Designing a minibinder against nucleoside triphosphate pyrophosphohydrolase

How does a small protein grip a surface where oily and polar side chains sit side by side? Covering the oily ones frees them from water, but burying a polar group costs energy unless it finds a new partner. That is the problem at this largely helical site on nucleoside triphosphate pyrophosphohydrolase. Every structure and binding outcome here is computed, and nothing has been measured.

The target sequence: MEIKAREEAYKMAIEKWGEKSQLEMAQEEATELALAVRKHIRNNNDASFSNLIEEIADTEIMIEQIVFMHRDFCFRQMVDSQKAFKITRLLKRISNKN

The starting binder, 83 residues long: QPLSLREVLRRIYSALERRLERKAAAGQGNPKIDAVLRFIRQQKREVEKIDEAHQRIIFEALRPFAAAVVGNDEEIERLFAQY

Backbone model:
Amino acid sequence: MEIKAREEAYKMAIEKWGEKSQLEMAQEEATELALAVRKHIRNNNDASFSNLIEEIADTEIMIEQIVFMHRDFCFRQMVDSQKAFKITRLLKRISNKN
Amino acid sequence: QPLSLREVLRRIYSALERRLERKAAAGQGNPKIDAVLRFIRQQKREVEKIDEAHQRIIFEALRPFAAAVVGNDEEIERLFAQY
Repeated sequence: MEIKAREEAYKMAIEKWGEKSQLEMAQEEATELALAVRKHIRNNNDASFSNLIEEIADTEIMIEQIVFMHRDFCFRQMVDSQKAFKITRLLKRISNKN
Repeated sequence: QPLSLREVLRRIYSALERRLERKAAAGQGNPKIDAVLRFIRQQKREVEKIDEAHQRIIFEALRPFAAAVVGNDEEIERLFAQY
């Protein structure tokens, strides 16, 4: 699905339920993702793999909504900049030992 | 002596900081401007901790960020043009 179509859906969801409601849903999906990760580590089977895919998708959608609701305040660019710095720290740790 | 990539990054972040401080002082401020200012100051400190290869990664991410914060700015565009 194209980003423009997803953004229209987010606009509709935010208009219908409000920003606070969508933030609360994002918290819920993050918790469900954490559980899905734990189940997959423990069980490592087809069911836990399928559940992990589902919860990753749910969480990515909610993250994208949070970024969308703040698009007028350069929020995407702030997130991307933070990711860039965090990735540079990761690369430094990888190269320093092992 | 030519500017290092780190010095170019410092100057871009400082220019962004000055523009936003002027907006805040002119009564155009809102809570989001303060959040962006705190973010810029944090990023400015982080630039001191990374090497040149990683500075290039930050430089490319900074370009769309700067455009979002200030739009077209001749000083900032000239700084980006050095690399």

All substitutions are in the binder. Each mutant is compared with the parent sequence, meaning the best design so far. At first this is the starting binder, which has no reliable modelled position on the target.

In which direction do glutamate 46 to tyrosine, isoleucine 57 to leucine and isoleucine 58 to glutamine push predicted binding? Downward. These changes fall in the second and third helices, but neither parent nor mutant docks convincingly, so contacts cannot explain the decline.

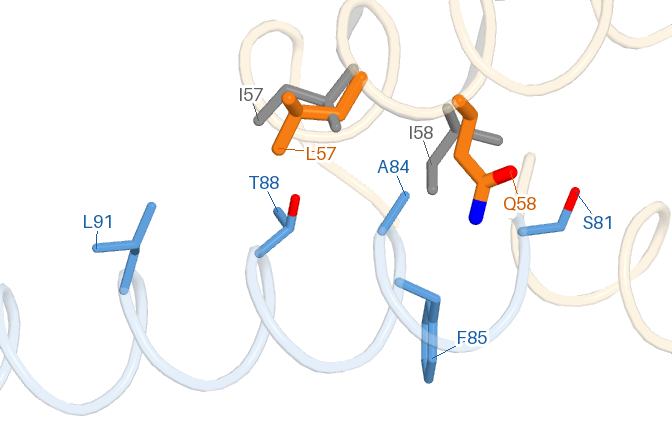
Isoleucine 57 to leucine and isoleucine 58 to glutamine near target Ala84, Phe85 and Thr88, with old side chains gray, new ones orange and target residues blue. These views use one predicted model apiece and draw its polar contacts as dashes; a bond that most other predictions lack is treated as absent in the text.

Does phenylalanine 65 to isoleucine disrupt predicted association with the target? Yes, it does. A branched side chain replaces an aromatic ring in the third helix, but the binder's placement remains uncertain and the cause is unclear.

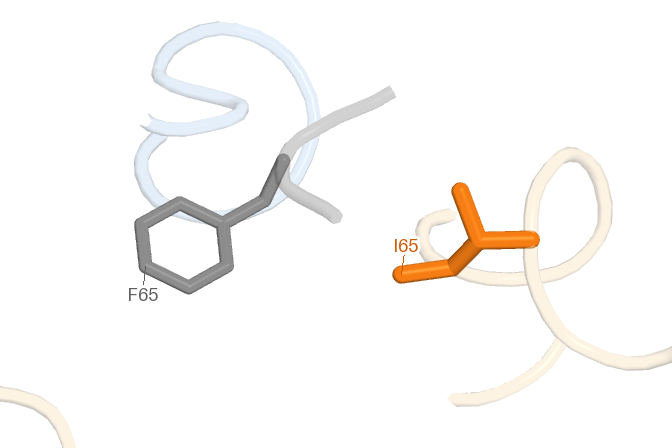
Phenylalanine 65 to isoleucine, with the old binder overlaid on the new pose and no target residue near enough to draw.

How would you characterise the effect of isoleucine 50 to valine? Highly favourable: predicted binding improves greatly. The binder now takes up a definite position, with Val50, in the loop between its second and third helices, resting against the target's Phe85 and Thr88. Valine is one carbon smaller and still hydrophobic, so it may fit where isoleucine was crowded. This mutant becomes the parent sequence.

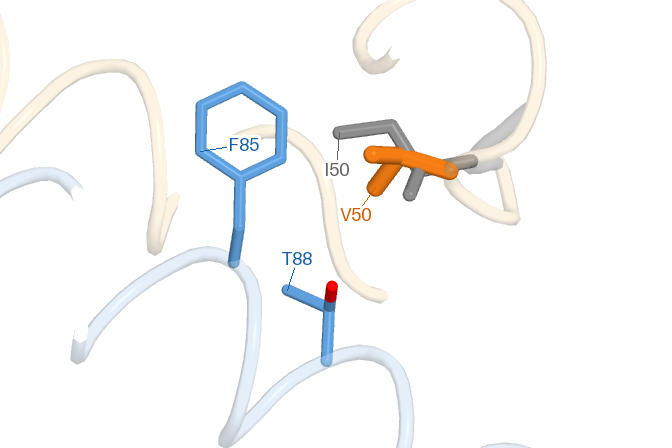
Isoleucine 50 to valine beside target Phe85 and Thr88.

Tighter or looser binding after glutamate 46 to tyrosine alone? Far looser, the model predicts. Glu46, in the second helix, lies against the target's Phe85, and with tyrosine there the binder loses its defined placement. Another ring might seem a natural partner for phenylalanine, but there may be no room for one.

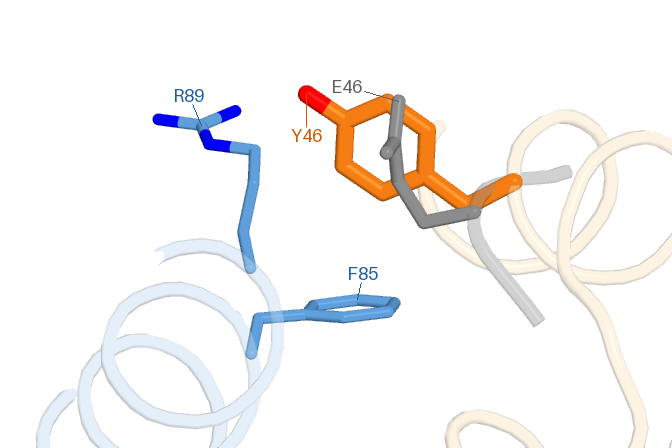
Glutamate 46 to tyrosine near target Phe85 and Arg89.

Which way does lysine 32 to asparagine push predicted binding? Steeply downward. Lys32, in the second helix, forms a salt bridge with the target's Asp72 and leans on the neighbouring Phe73. Short, neutral asparagine keeps the ring contact but loses the salt bridge, a plausible reason for the fall.

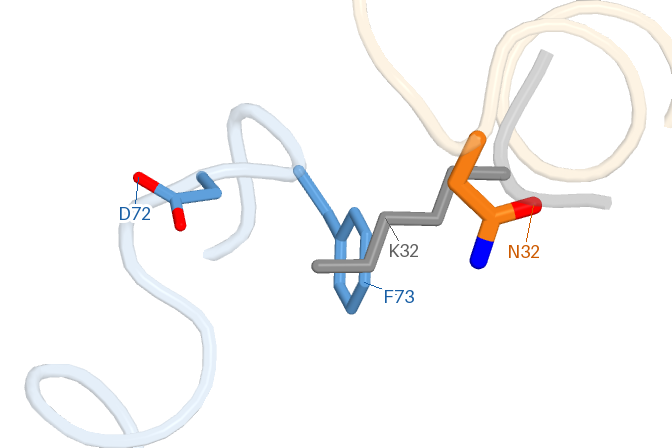
Lysine 32 to asparagine beside target Asp72 and Phe73.

Do lysine 32 to asparagine, glutamate 48 to proline and isoleucine 58 to valine together disrupt association? Yes, severely in the prediction, and no dependable docking remains. Asn32 is already costly alone. Glu48 has no lasting target contact, but proline could distort its helix. The effect of shortening Ile58, which meets the target's Ala84, Phe85 and Thr88, cannot be separated from these.

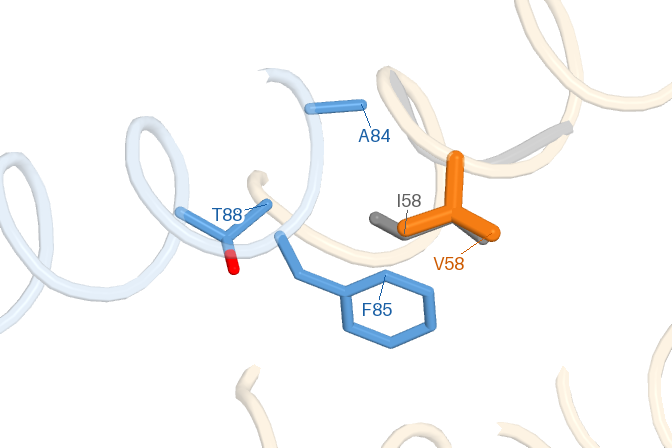
Isoleucine 58 to valine, with the mutant overlaid on the earlier pose near target Ala84, Phe85 and Thr88.

What is the effect of glutamine 43 to methionine, glutamine 55 to alanine and isoleucine 58 to valine? Favourable: predicted binding improves. Met43, in the second helix, gives up glutamine's hydrogen bonds to the target's Ser81 and Gln82 but stays against Phe85. Val58 keeps target Ala84 and Phe85 while letting go of Thr88, and position 55 makes no consistent contact either way. The binder's Lys49 also gains a backbone hydrogen bond with target Lys92. A better hydrophobic fit around the target's ring may outweigh the lost bonds, though no single substitution can take the credit. All three enter the parent sequence.

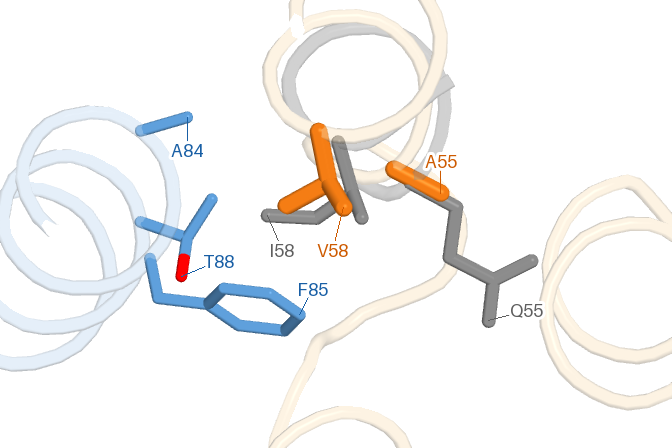
Isoleucine 58 to valine and glutamine 55 to alanine, with target Ala84, Phe85 and Thr88.

Tighter or looser after valine 69 to alanine? Neither, really, in the model. Val69, in the third helix, only grazes the target's Cys74. Alanine brushes both Cys74 and Phe73, and the binder's Val36 now meets that ring too. So marginal a position seems to matter little, and the parent sequence stays.

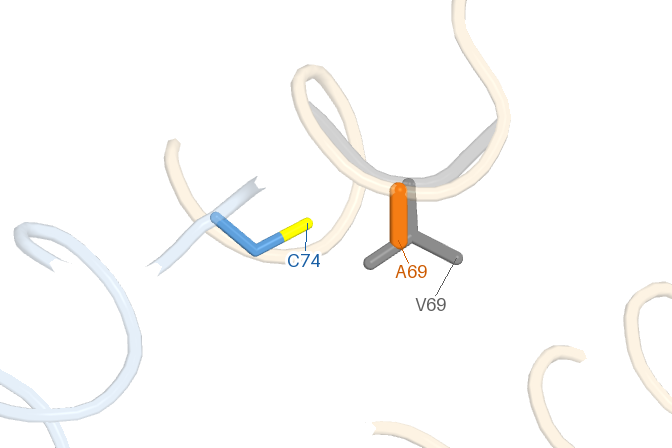
Valine 69 to alanine near target Cys74.

Where do lysine 32 to tyrosine, phenylalanine 39 to arginine and valine 58 to isoleucine send predicted binding? Far downward, with no trustworthy placement left. In the current parent, Lys32 touches the target's Phe73 without the earlier salt bridge, while Phe39, in the second helix, covers target Met78, Ser81 and Gln82. Putting a charge on that patch could be costly, but the other two substitutions may share the blame.

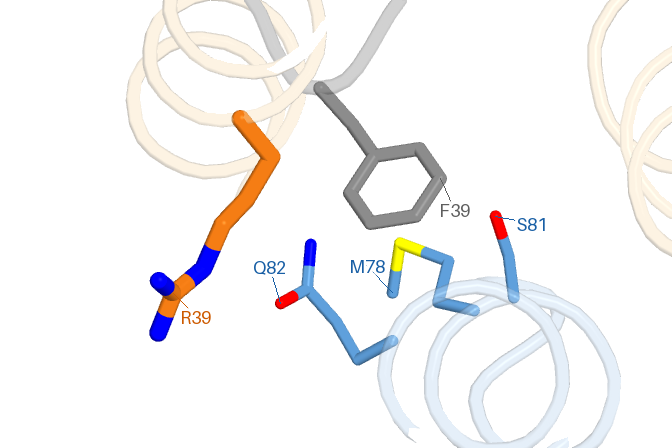
Phenylalanine 39 to arginine beside target Met78, Ser81 and Gln82.

Does valine 58 to phenylalanine disrupt association? Yes, predicted association weakens greatly. Phe58 still reaches the target's Ala84 and Phe85, but the binder's Tyr13, Met43 and Val47 all lose their hold on Phe85. The larger side chain appears to keep its own contacts by crowding out those of its neighbours.

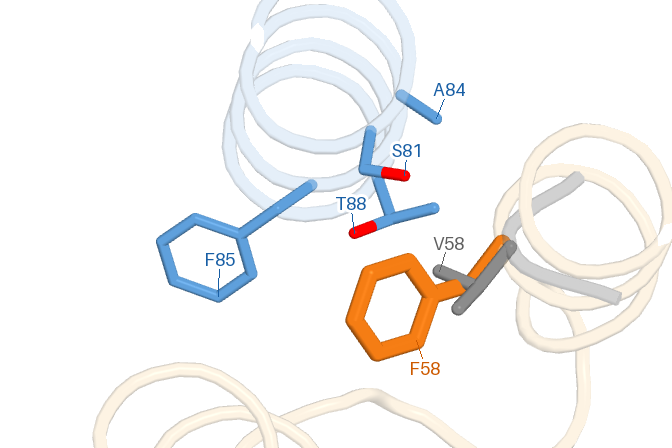
Valine 58 to phenylalanine among target Ser81, Ala84, Phe85 and Thr88.

How would you describe the effect of lysine 32 to arginine, phenylalanine 39 to alanine and valine 50 to threonine? Very unfavourable: predicted binding suffers badly. Arg32 adds the target's His70 to its Phe73 contact, and the binder's Met43 reaches target Ser81. However, Ala39 only skims target Met78, while Thr50, shaped like valine but polar, loses target Thr88 and hardly meets Phe85. The loss of hydrophobic cover at these two positions probably outweighs the gains.

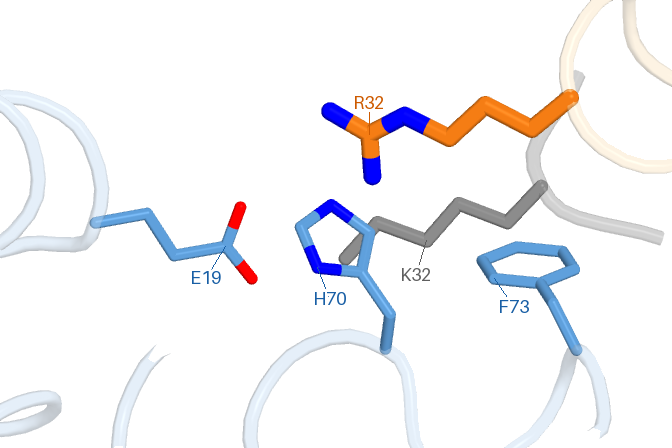
Lysine 32 to arginine near target Glu19, His70 and Phe73, with the old binder overlaid on the new pose.

Tighter or looser after leucine 16 to isoleucine? Predicted binding is about the same. Neither side chain, in the first helix, keeps in contact with the target. The binder's Val69 settles against target Cys74 without evident benefit, and the substitution is not kept.

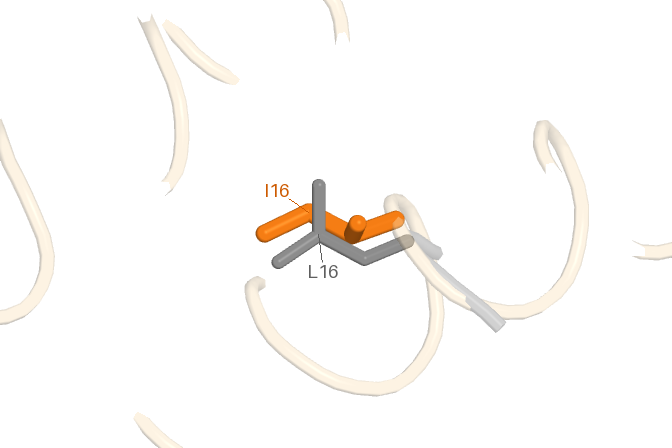
Leucine 16 to isoleucine, with no target residue within drawing range.

In which direction does glutamate 46 to alanine push predicted binding? Nowhere much; it stays put. Alanine still touches the target's Phe85, so the acid group seems dispensable. Set beside the tyrosine mutant, this suggests that position 46 tolerates trimming better than added bulk. The parent keeps Glu46.

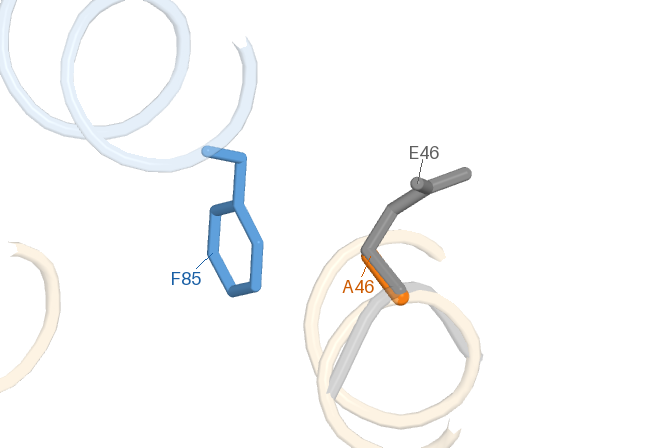
Glutamate 46 to alanine beside target Phe85.

Do lysine 32 to alanine, phenylalanine 39 to proline and glutamate 46 to aspartate disrupt association? Yes, the predicted loss is large, and the binder no longer docks reliably. The parent's side chains here meet the target's Phe73, the patch around Met78, and Phe85, respectively. Proline is a likely culprit, since it both removes a ring and breaks helical hydrogen bonding, but its effect is not isolated.

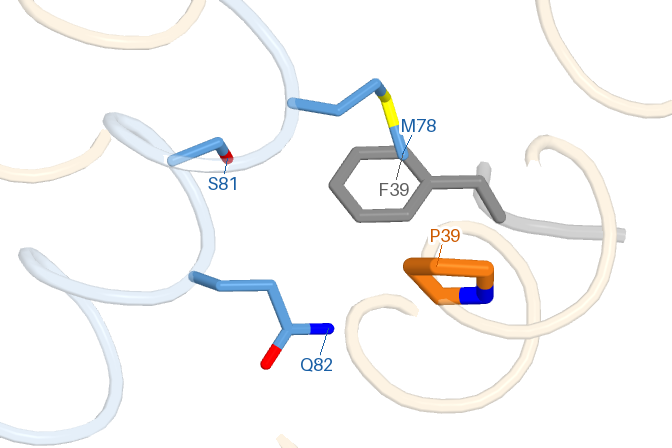
Phenylalanine 39 to proline near target Met78, Ser81 and Gln82.

What is the effect of tyrosine 13 to phenylalanine, histidine 54 to valine and alanine 68 to valine? Strongly unfavourable for predicted binding, and the placement becomes uncertain. In the parent, Tyr13 reaches from the first helix to the target's Phe85. From the third helix, His54 lies against target Thr88 and Leu91, and Ala68 against Gln77. Each replacement is more hydrophobic, so oiliness alone seems a poor guide, though the responsible substitution is unknown.

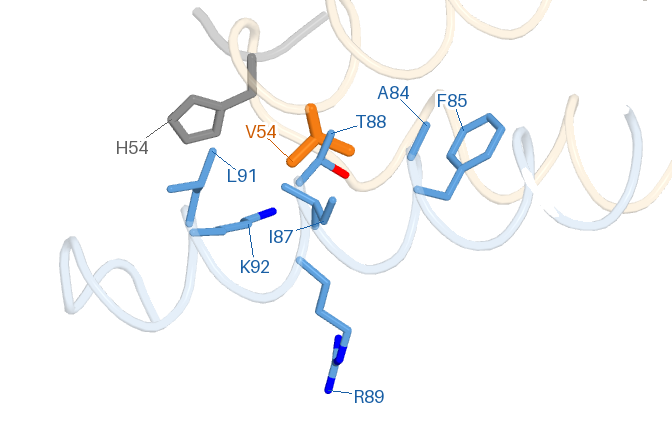
Histidine 54 to valine, with the mutant overlaid on the earlier pose near target Thr88, Leu91 and Lys92.

Tighter or looser after lysine 32 to glutamate, phenylalanine 65 to tyrosine and valine 69 to isoleucine? Much looser by prediction, with no credible docked arrangement. Glu32 might repel the target's Asp72. Tyr65 adds a hydroxyl where phenylalanine rests on target Gln77 and Met78, and Ile69 adds bulk near target Cys74. Any of these could contribute.

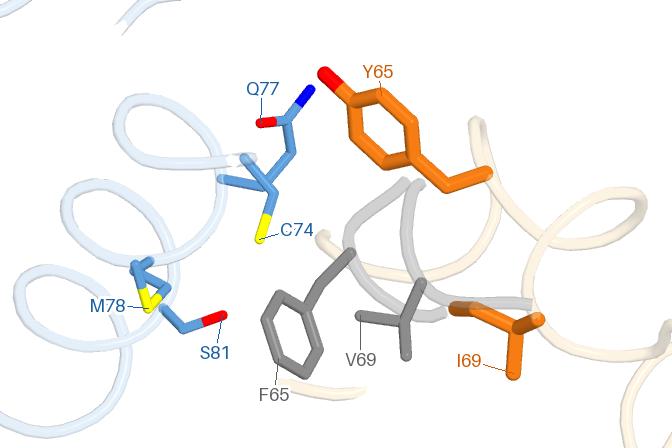
Phenylalanine 65 to tyrosine and valine 69 to isoleucine, with the mutant overlaid on the earlier pose near target Cys74, Gln77 and Met78.

Which way does phenylalanine 65 to glutamate push predicted binding? Sharply downward. Glutamate leaves the target's Gln77 and Met78 and only brushes Arg76. The binder shifts, so that its Tyr13 touches and hydrogen bonds with target Ser81 and its Leu16 meets target Gln77. Meanwhile its Phe39, Val47 and Val50 lose target Ser81, Phe85 and Thr88, respectively. The ring at position 65 appears to help hold the whole interface in register.

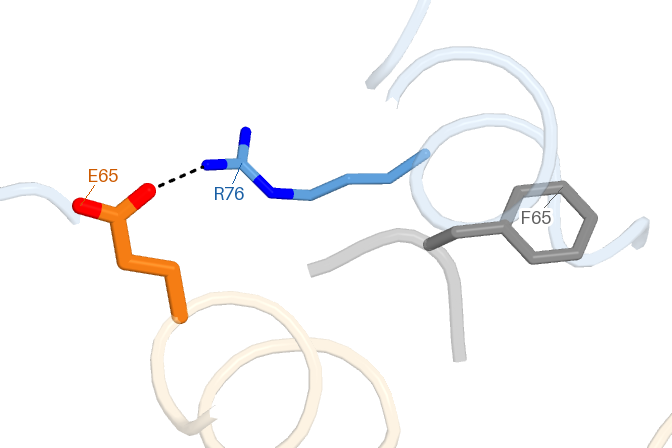
Phenylalanine 65 to glutamate near target Arg76, with the old binder overlaid on the new pose.

Do valine 36 to proline, lysine 49 to threonine and isoleucine 57 to tryptophan disrupt association? Yes, predicted association weakens. Trp57 trades the target's Ala84 and Thr88 for Ile87 and Leu91, and Thr49 lacks the backbone hydrogen bond to target Lys92. Pro36, like the valine, only grazes the target, though it may strain the second helix. New contacts from the binder's Pro31 and Lys32 to target Phe73 and Asp72, respectively, do not seem to compensate.

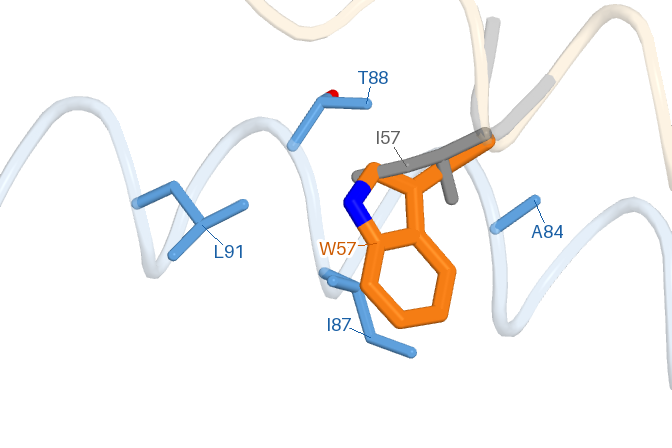
Isoleucine 57 to tryptophan among target Ala84, Ile87, Thr88 and Leu91.

The best design overall therefore carries isoleucine 50 to valine, glutamine 43 to methionine, glutamine 55 to alanine and isoleucine 58 to valine. It has a confidently modelled interface and is predicted to bind far better than the starting binder.

Its sequence: QPLSLREVLRRIYSALERRLERKAAAGQGNPKIDAVLRFIRQMKREVEKVDEAHARIVFEALRPFAAAVVGNDEEIERLFAQY

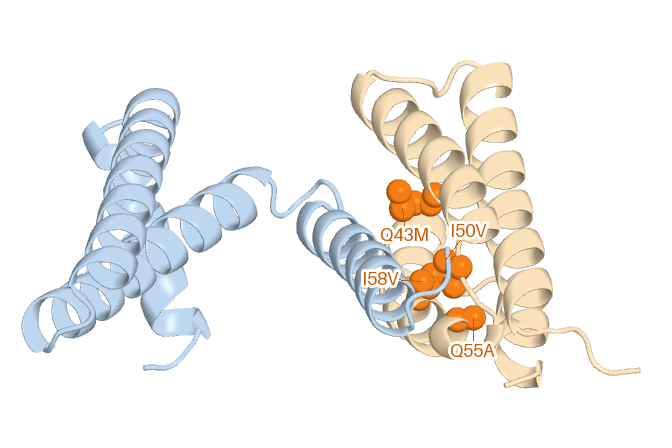
The final complex, with the target pale blue, the binder pale orange and the side chains that differ from the start as orange spheres.

So what does this target want? The predictions favour a close, mostly hydrophobic enclosure of its Phe85, built from the binder's Tyr13, Met43, Glu46, Val47, Val50 and Val58. Compact valine suits position 50 and appears to suit 58, while alanine serves as well as glutamate at 46.

Around the target's Met78, the predictions favour phenylalanine at binder position 65 and probably at 39, which is only changed alongside other positions. At one end of the site they favour the binder's Lys32 beside target Phe73. At the other, the best design sets its His54 and Ile57 against target Thr88, and holds target Lys92 through a salt bridge from Asp51 and a backbone hydrogen bond involving Lys49, though none of these is tested alone.

The predictions argue against aromatic bulk at binder positions 46 and 58, an acid at 65 and asparagine at 32, and less directly against prolines in the second helix. Above all, they disfavour gaining a new contact at the expense of the fit around the target's Phe85.